Client: The target is bacterial ribosomal RNA small subunit methyltransferase G: MKRPLFIDLLQGRAPEGAIDKLVVYCELLERWAARHNLVKVSSRQELVTRHILESLTPIERLDETGKLVDIGSGAGLPGIPLLCAMDQWSGLLVEPRQKRWAFLSLVVRELGLRARVLRDRYETVDEIGFDLVTARAVGGHEDLLSWAAEHLAPEGVVALWATTEEAQRLSGFLGWSMVSSPLIGLERGRLIFFKVCST

The starting minibinder is: GRRRRKTREEREREREKDERTREKYVERMVRLYKQYKEALKKNPGDAEKQEELAERFEDALERILKRMDRFEKQVEKRQ

A model of the two together, with the target as the first chain:
């Protein structure tokens, strides 16, 4: 199998200022994922396209500064790529499983990210005022949205990486307005933005 | 025997000590990764050696993760 360099896969496709950090993250993810089944990695091209670049989809819709919380961060997706790309943001990565928490802690420290990693369930988070709540590959979206309504800053949003079916199911969820768009490289993947309805 | 409930200050001190221990484990992982990267730089173009170094890194990392798991189980028993 040909092994292209991560930097070659990222140049011209990810923000220039994020590339060095994303290369290190990809290298760690490739090694750790294979050993511990954190994410499915069948090629470096797929890792970059399906995990890194997909995570960066919302950055053009976000302010230059802010505070995010990444729910069920897992291997750090989408939280780590976002923090690499948005260097004026801080973050809280929430992951209850020890091996994933340890991986996230290594990555945050090695890359010098403005982030904390919490080994707990998101329901225990006391902090409020998040400009962005992210979640990928998590269930219980209605409960997550209810929690987020109490923890978002006034103009904060929830971003969900989800399927077309999940986007349809969540359409019209009471108390929220929703915008969804297709994800790059996935026929059935959607990025869904939710904002609390003002009255 | 009678059991005394811990004060807020005692719980806070225990949490601070536990957090320092977690930080030490994270520092060991970071140091291990840096040593691995340096070893790769010393063996450019040697794919077999680089894979051997990666396996050594992964094995050492797994040992650290097992120690962290035992530590966290002890913390949970105290709570």
């Amino acid at each position: 199998m040909k092994r292209p360099l991560f930097i070659d896969l990222l140049q011209g496709r990810a923000p220039e200022g994020a590339i060095d950090k994303l290369v290190v993250y990809c290298e760690l993810l490739e090694r750790w994922a294979a050993r511990h089944n954190l994410v499915k990695v069948s090629s470096r091209q797929e890792l970059v396209t399906r995990h890194i670049l997909e995570s960066l989809t919302p950055i053009e819709r976000l302010d230059e500064t802010g505070k995010l919380v990444d729910i069920g961060s897992g291997a750090g997706l989408p939280g780590i790529p976002l923090l690499c790309a948005m260097d004026q943001w801080s973050g809280l990565l929430v992951e209850p499983r020890q091996k994933r928490w340890a991986f996230l802690s290594l990555v945050v420290r090695e890359l010098g990210l403005r982030a904390r990693v919490l080994r707990d369930r998101y329901e225990t988070v006391d902090e409020i005022g998040f400009d962005l709540v992210t979640a990928r590959a998590v269930g219980g979206h209605e409960d997550l949205l209810s929690w987020a309504a109490e923890h978002l800053a006034p103009e904060g949003v929830v971003a969900l990486w989800a399927t077309t079916e999940e986007a349809q199911r969540l359409s019209g969820f009471l108390g929220w307005s929703m915008v969804s768009s297709p994800l790059i490289g996935l026929e059935r993947g959607r990025l869904i933005f939710f904002k609390v309805c003002s009255t | 025997g009678r059991r005394r409930r811990k004060t807020r200050e005692e719980r806070e001190r225990e949490r601070e000590k536990d957090e320092r221990t977690r930080e030490k484990y994270v520092e060991r992982m970071v140091r291990l990764y840096k040593q691995y990267k340096e070893a790769l730089k010393k063996n450019p173009g040697d794919a077999e050696k680089q894979e051997e170094l990666a396996e050594r890194f992964e094995d050492a990392l797994e040992r650290i993760l097992k120690r962290m798991d035992r530590f966290e189980k002890q913390v949970e028993k105290r709570q």

Consultant: The structures and binding effects we discuss, however plausible, are computed rather than measured.

Client: What happens with the binder mutations L61→E and M68→N?

Consultant: Predicted affinity decreases sharply. On the binder's second helix, L61 rests against target W32, and M68 against target W101 and A102. The variant cannot be placed reliably on the target. Polar side chains probably suit these nonpolar surfaces poorly, though neither mutation is isolated. The start remains the working design.

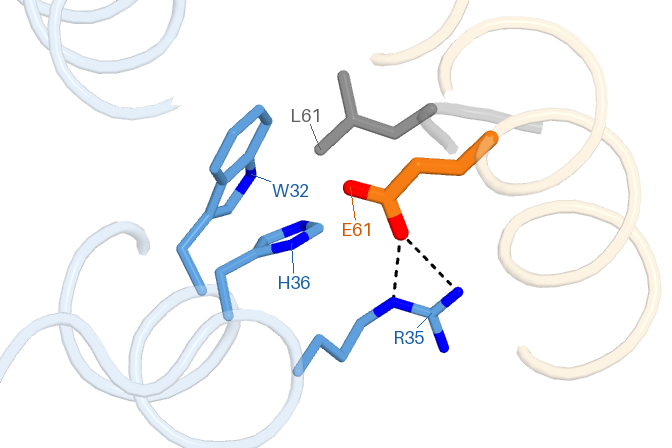
L61→E near target W32, R35 and H36, with the old side chain gray, the new one orange and target residues blue. Each close-up shows one of several predicted models, with close polar atoms joined by dashes; the description keeps to bonds found in a majority of the models.

Client: What about E23→D with E72→P?

Consultant: Predicted binding is weaker. Salt bridges disappear between first-helix E23 and target R109, and between second-helix E72 and target R119. Aspartate may be too short to reach, and proline may also strain the helix.

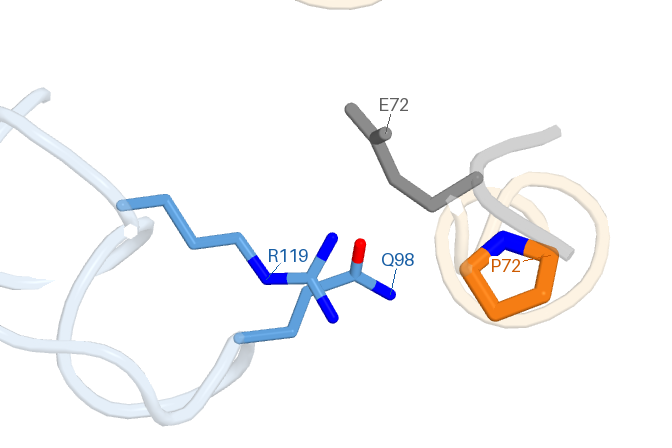
E72→P beside target Q98 and R119.

Client: And R22→M, on the first helix?

Consultant: It comes out behind in the prediction. Both side chains lie against target W101, so the contacts offer no clear explanation. Arginine's positive charge may favor that aromatic ring.

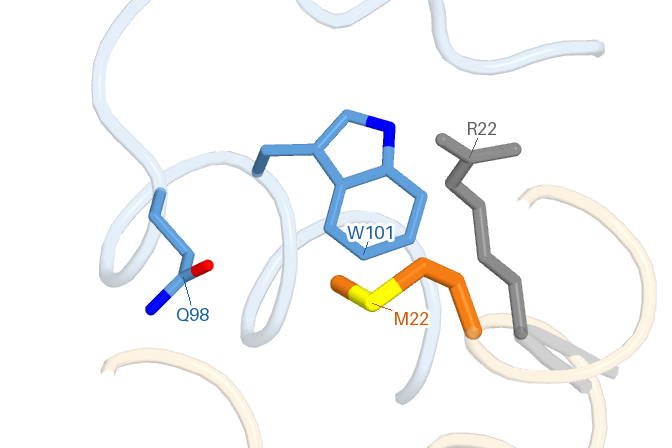
R22→M with target Q98 and W101.

Client: How does binder E27→W fare?

Consultant: Predicted affinity is about unchanged. This first-helix glutamate forms a salt bridge with target R109, which tryptophan only grazes, so that bridge seems dispensable.

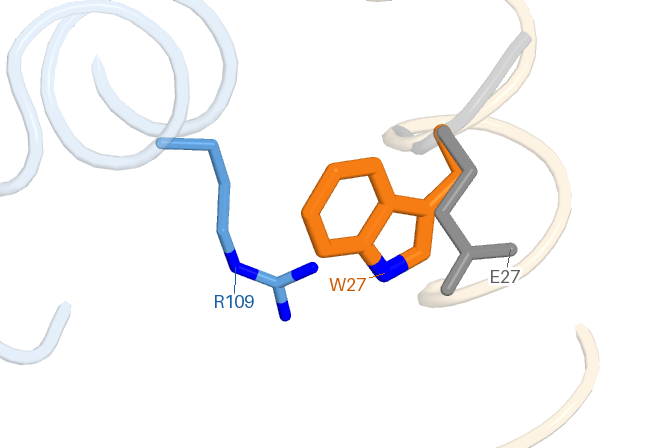
Binder E27→W beside target R109.

Client: What do D69→K and E72→W do?

Consultant: They leave predicted binding much the same. Position 69 only brushes target Q98 either way. W72 trades the bridge to target R119 for packing against target Q98, W101 and R119, perhaps an even exchange.

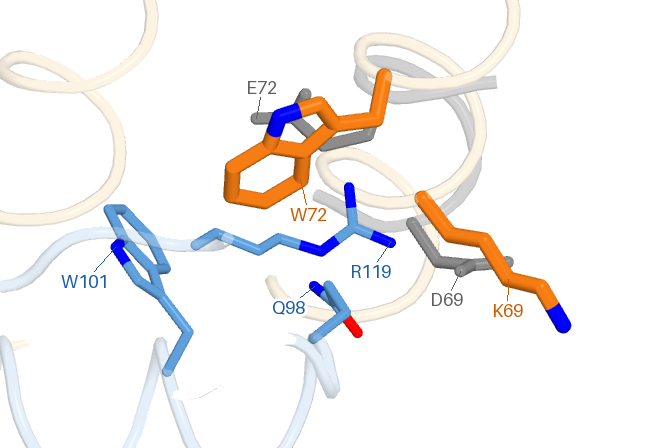
D69→K and E72→W near target Q98, W101 and R119.

Client: And V26→A with E76→M?

Consultant: That variant is a far poorer predicted binder. On the first helix, A26 still meets target R109 but loses valine's contact with target S105. On the second, M76 gives up a salt bridge to target R119. Either loss could matter.

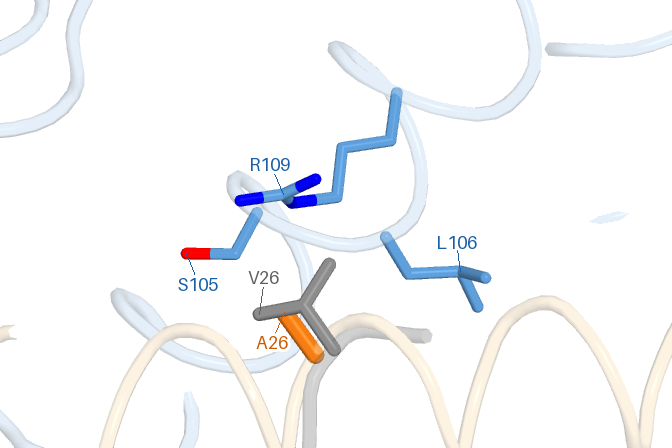
V26→A with target S105, L106 and R109.

Client: What about F57→Y, on the second helix?

Consultant: Predicted affinity increases. Phenylalanine has no lasting target contact, whereas tyrosine leans against target R31 and hydrogen bonds to target W32. The added hydroxyl plausibly anchors the ring. Elsewhere, binder M29 reaches target W32 and binder K37 pairs with target E110, while binder E51 loses its bridge to target R31. This becomes the working design.

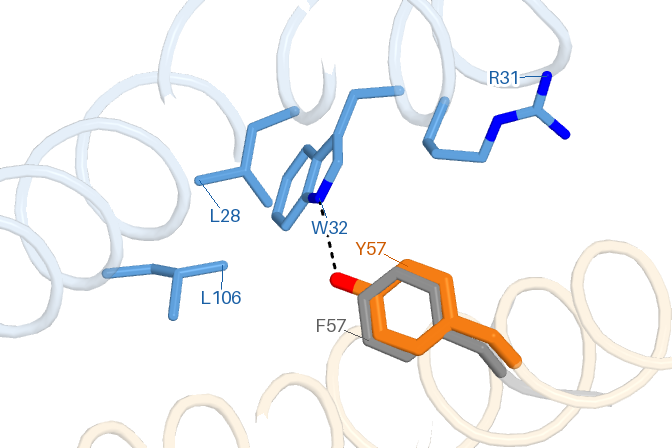
F57→Y among target L28, R31, W32 and L106.

Client: How do E55→D and L65→I compare with that?

Consultant: They are predicted to diminish binding greatly. Second-helix position 55 hardly meets target R35 in either form. L65 touches target W32 and H36, but isoleucine keeps only W32. Side-chain shape at 65 may matter, though the pairing leaves that uncertain.

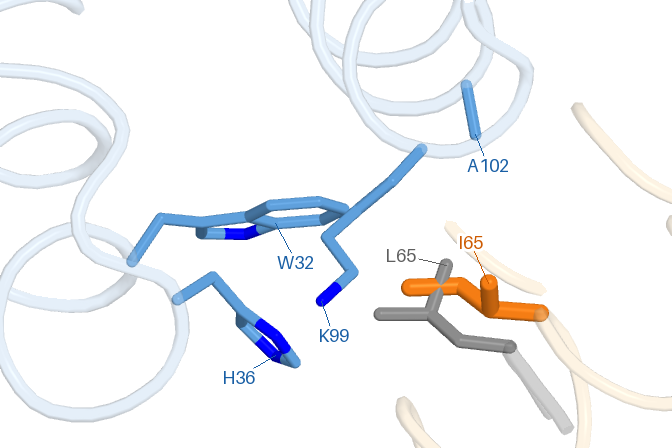
L65→I near target W32, H36, K99 and A102.

Client: And R22→S with E51→N?

Consultant: The pair falls behind in the prediction. Serine still touches target W101, and N51 loses only a marginal contact with target R31. As with methionine at 22, the missing arginine may be the cost.

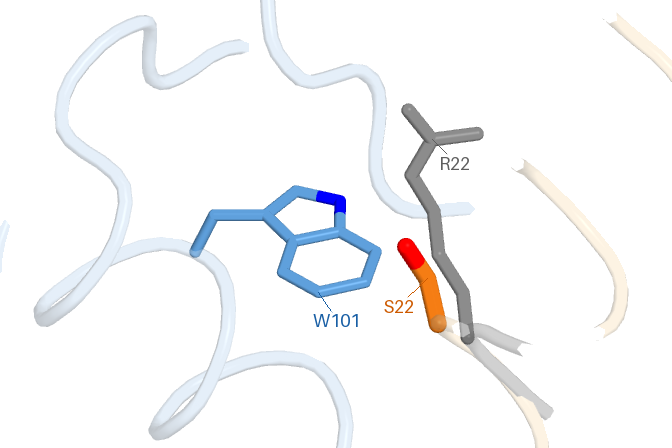
R22→S beside target W101.

Client: What does L65→Y do?

Consultant: Predicted binding is much weaker. Tyrosine meets target H36, K99 and A102 but leaves target W32, as does binder M29. The larger ring probably fits poorly where leucine sits.

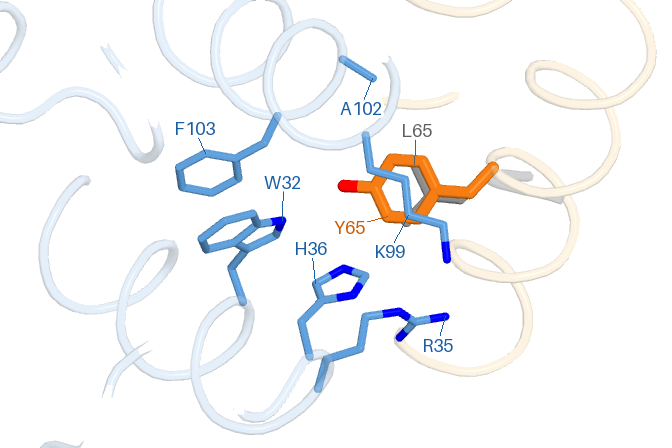
L65→Y among target W32, H36, K99 and A102.

Client: And M68→I?

Consultant: Predicted affinity holds roughly steady. Position 68 shifts from target W101 and A102 to target Q98. Binder Y36 gains a hydrogen bond to target R31, while binder E62 loses a bridge to target R35. These changes may offset each other, and the working design keeps methionine.

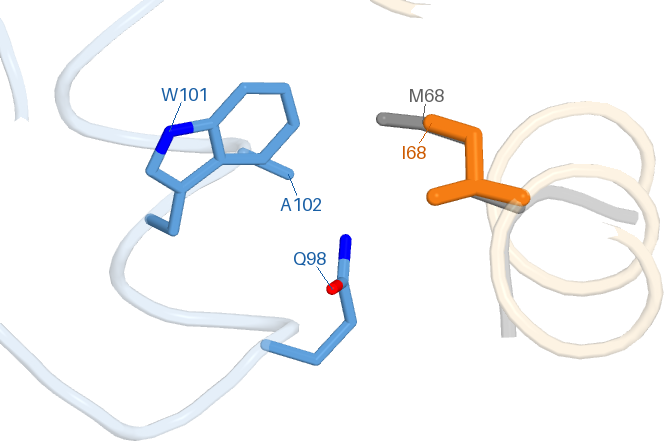
M68→I with target Q98, W101 and A102.

Client: What about E58→R with L61→F?

Consultant: Predicted affinity decreases steeply. Second-helix E58 bridges to target R31 and R35, whereas arginine puts a like charge near R35. F61 keeps target W32 and adds target L106, but binder M29 and L65 both lose W32. Repulsion and crowding could each contribute.

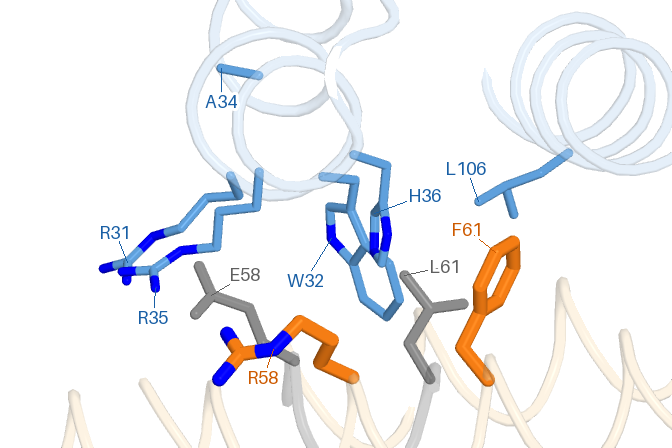
E58→R and L61→F near target R31, W32, R35 and L106.

Client: How does M29→P fare?

Consultant: It is a poorer predicted binder. Methionine spans target W32, A102 and L106, while proline retains only W32. Proline may also distort the first helix, which would fit the contact shifts elsewhere, including the lost bridge from binder E72 to target R119.

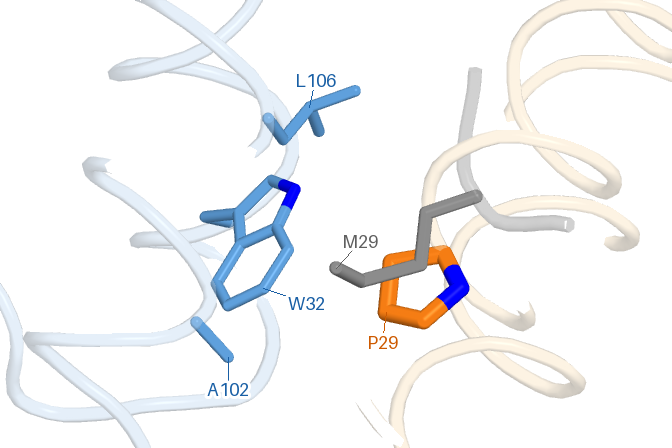
M29→P with target W32, A102 and L106.

Client: And Y33→S with Y57→H?

Consultant: Together they are predicted to diminish binding. On the first helix, S33 hydrogen bonds to target E110 but loses the ring's contact with target L28. H57 lacks the hydrogen bond to target W32 and scarcely reaches target R31. Binder E58 also loses its salt bridges. The smaller side chains may leave this patch poorly covered.

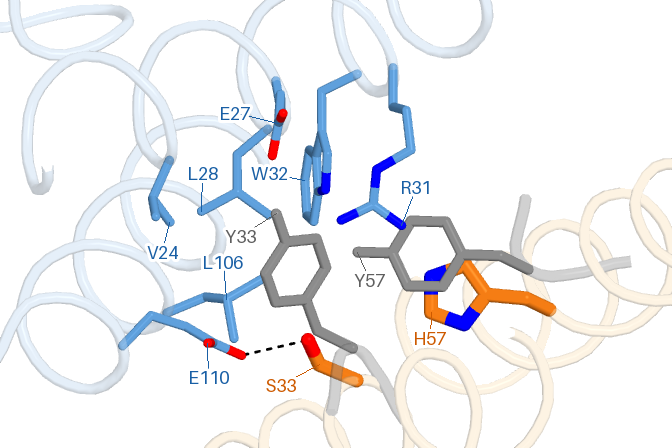
Y33→S and Y57→H near target L28, R31, W32 and E110.

Client: What happens with R22→H and E51→R?

Consultant: Predicted binding is weaker. Histidine keeps target W101 and adds a hydrogen bond to target S105, while R51 has no stable partner and binder L65 loses target H36. The cause is unclear, though every variant replacing R22 so far has fallen behind.

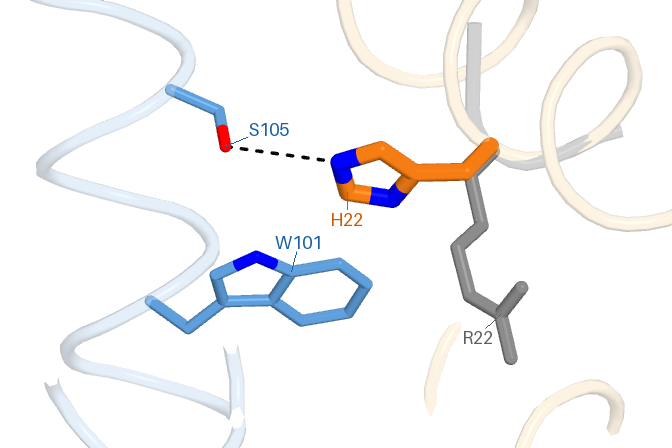
R22→H beside target W101 and S105.

Client: And Y33→W with L61→V?

Consultant: This variant comes out ahead in the prediction. W33 keeps tyrosine's contacts with target L28 and E110 and extends to target E27 and R31. The smaller V61 still meets target W32, and binder K37 switches its bridge from target E110 to target E27. The broader ring plausibly covers more surface, but neither mutation can take sole credit. Both enter the working design.

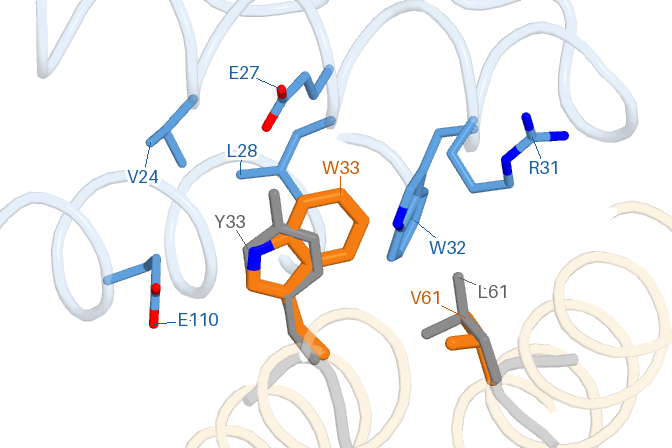
Y33→W and L61→V among target E27, L28, R31, W32 and E110.

Client: What about E58→L with E62→D?

Consultant: The prediction is about level. L58 stays against target R31 and R35 without the salt bridges. D62 keeps a bridge to R35 and hydrogen bonds to target H36, while binder E55 also pairs with R35, possibly compensating.

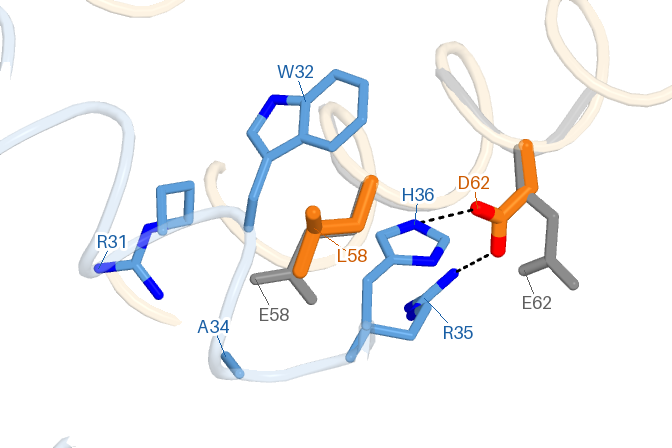
E58→L and E62→D near target R31, R35 and H36.

Client: And A54→V with E58→L?

Consultant: Predicted binding hardly changes. Second-helix position 54 touches target R31 either way. L58 keeps only its packing against target R35, and binder Y57 loses R31. Binder E55 again bridges to R35, perhaps covering for the lost charge. Neither mutation is kept.

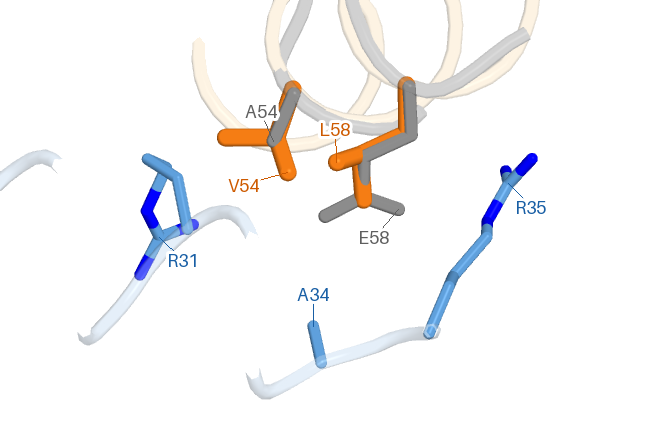
A54→V and E58→L beside target R31, A34 and R35.

Client: Which design is best overall?

Consultant: The working design carrying Y33→W, F57→Y and L61→V, a far better predicted binder than the start, with a confidently modelled interface: GRRRRKTREEREREREKDERTREKYVERMVRLWKQYKEALKKNPGDAEKQEELAERYEDAVERILKRMDRFEKQVEKRQ

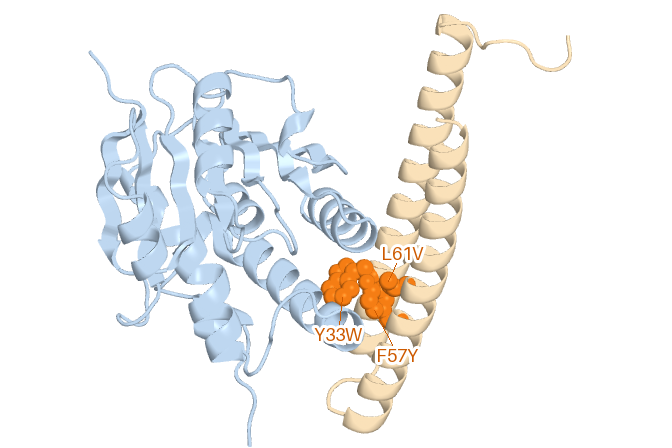
The final complex, with the target pale blue, the binder pale orange and the side chains changed from the start as orange spheres.

Client: What does this target want from a binder?

Consultant: The predictions favor a nonpolar core, with binder M29, V61 and L65 around target W32, and binder V26 and V30 along the target helix bearing S105, L106 and R109. Beside that core, they favor a broad aromatic at binder 33, a hydrogen-bonding tyrosine at 57, and arginine at 22 against target W101.

Acidic binder residues at 58, 59 and 62 suit the positive patch at target R31 and R35, although leucine is tolerated at 58 in variants where a nearby acid steps in. Binder positions 27, 68 and 72 also allow some variation.

The predictions argue against proline in these helices and against reshaping L65. With less certainty, since the mutations come in pairs, they also disfavor polar residues at 61 and 68, a bulky ring at 61, positive charge at 58, smaller side chains at 26, 33 and 57, and losing the acid at 76.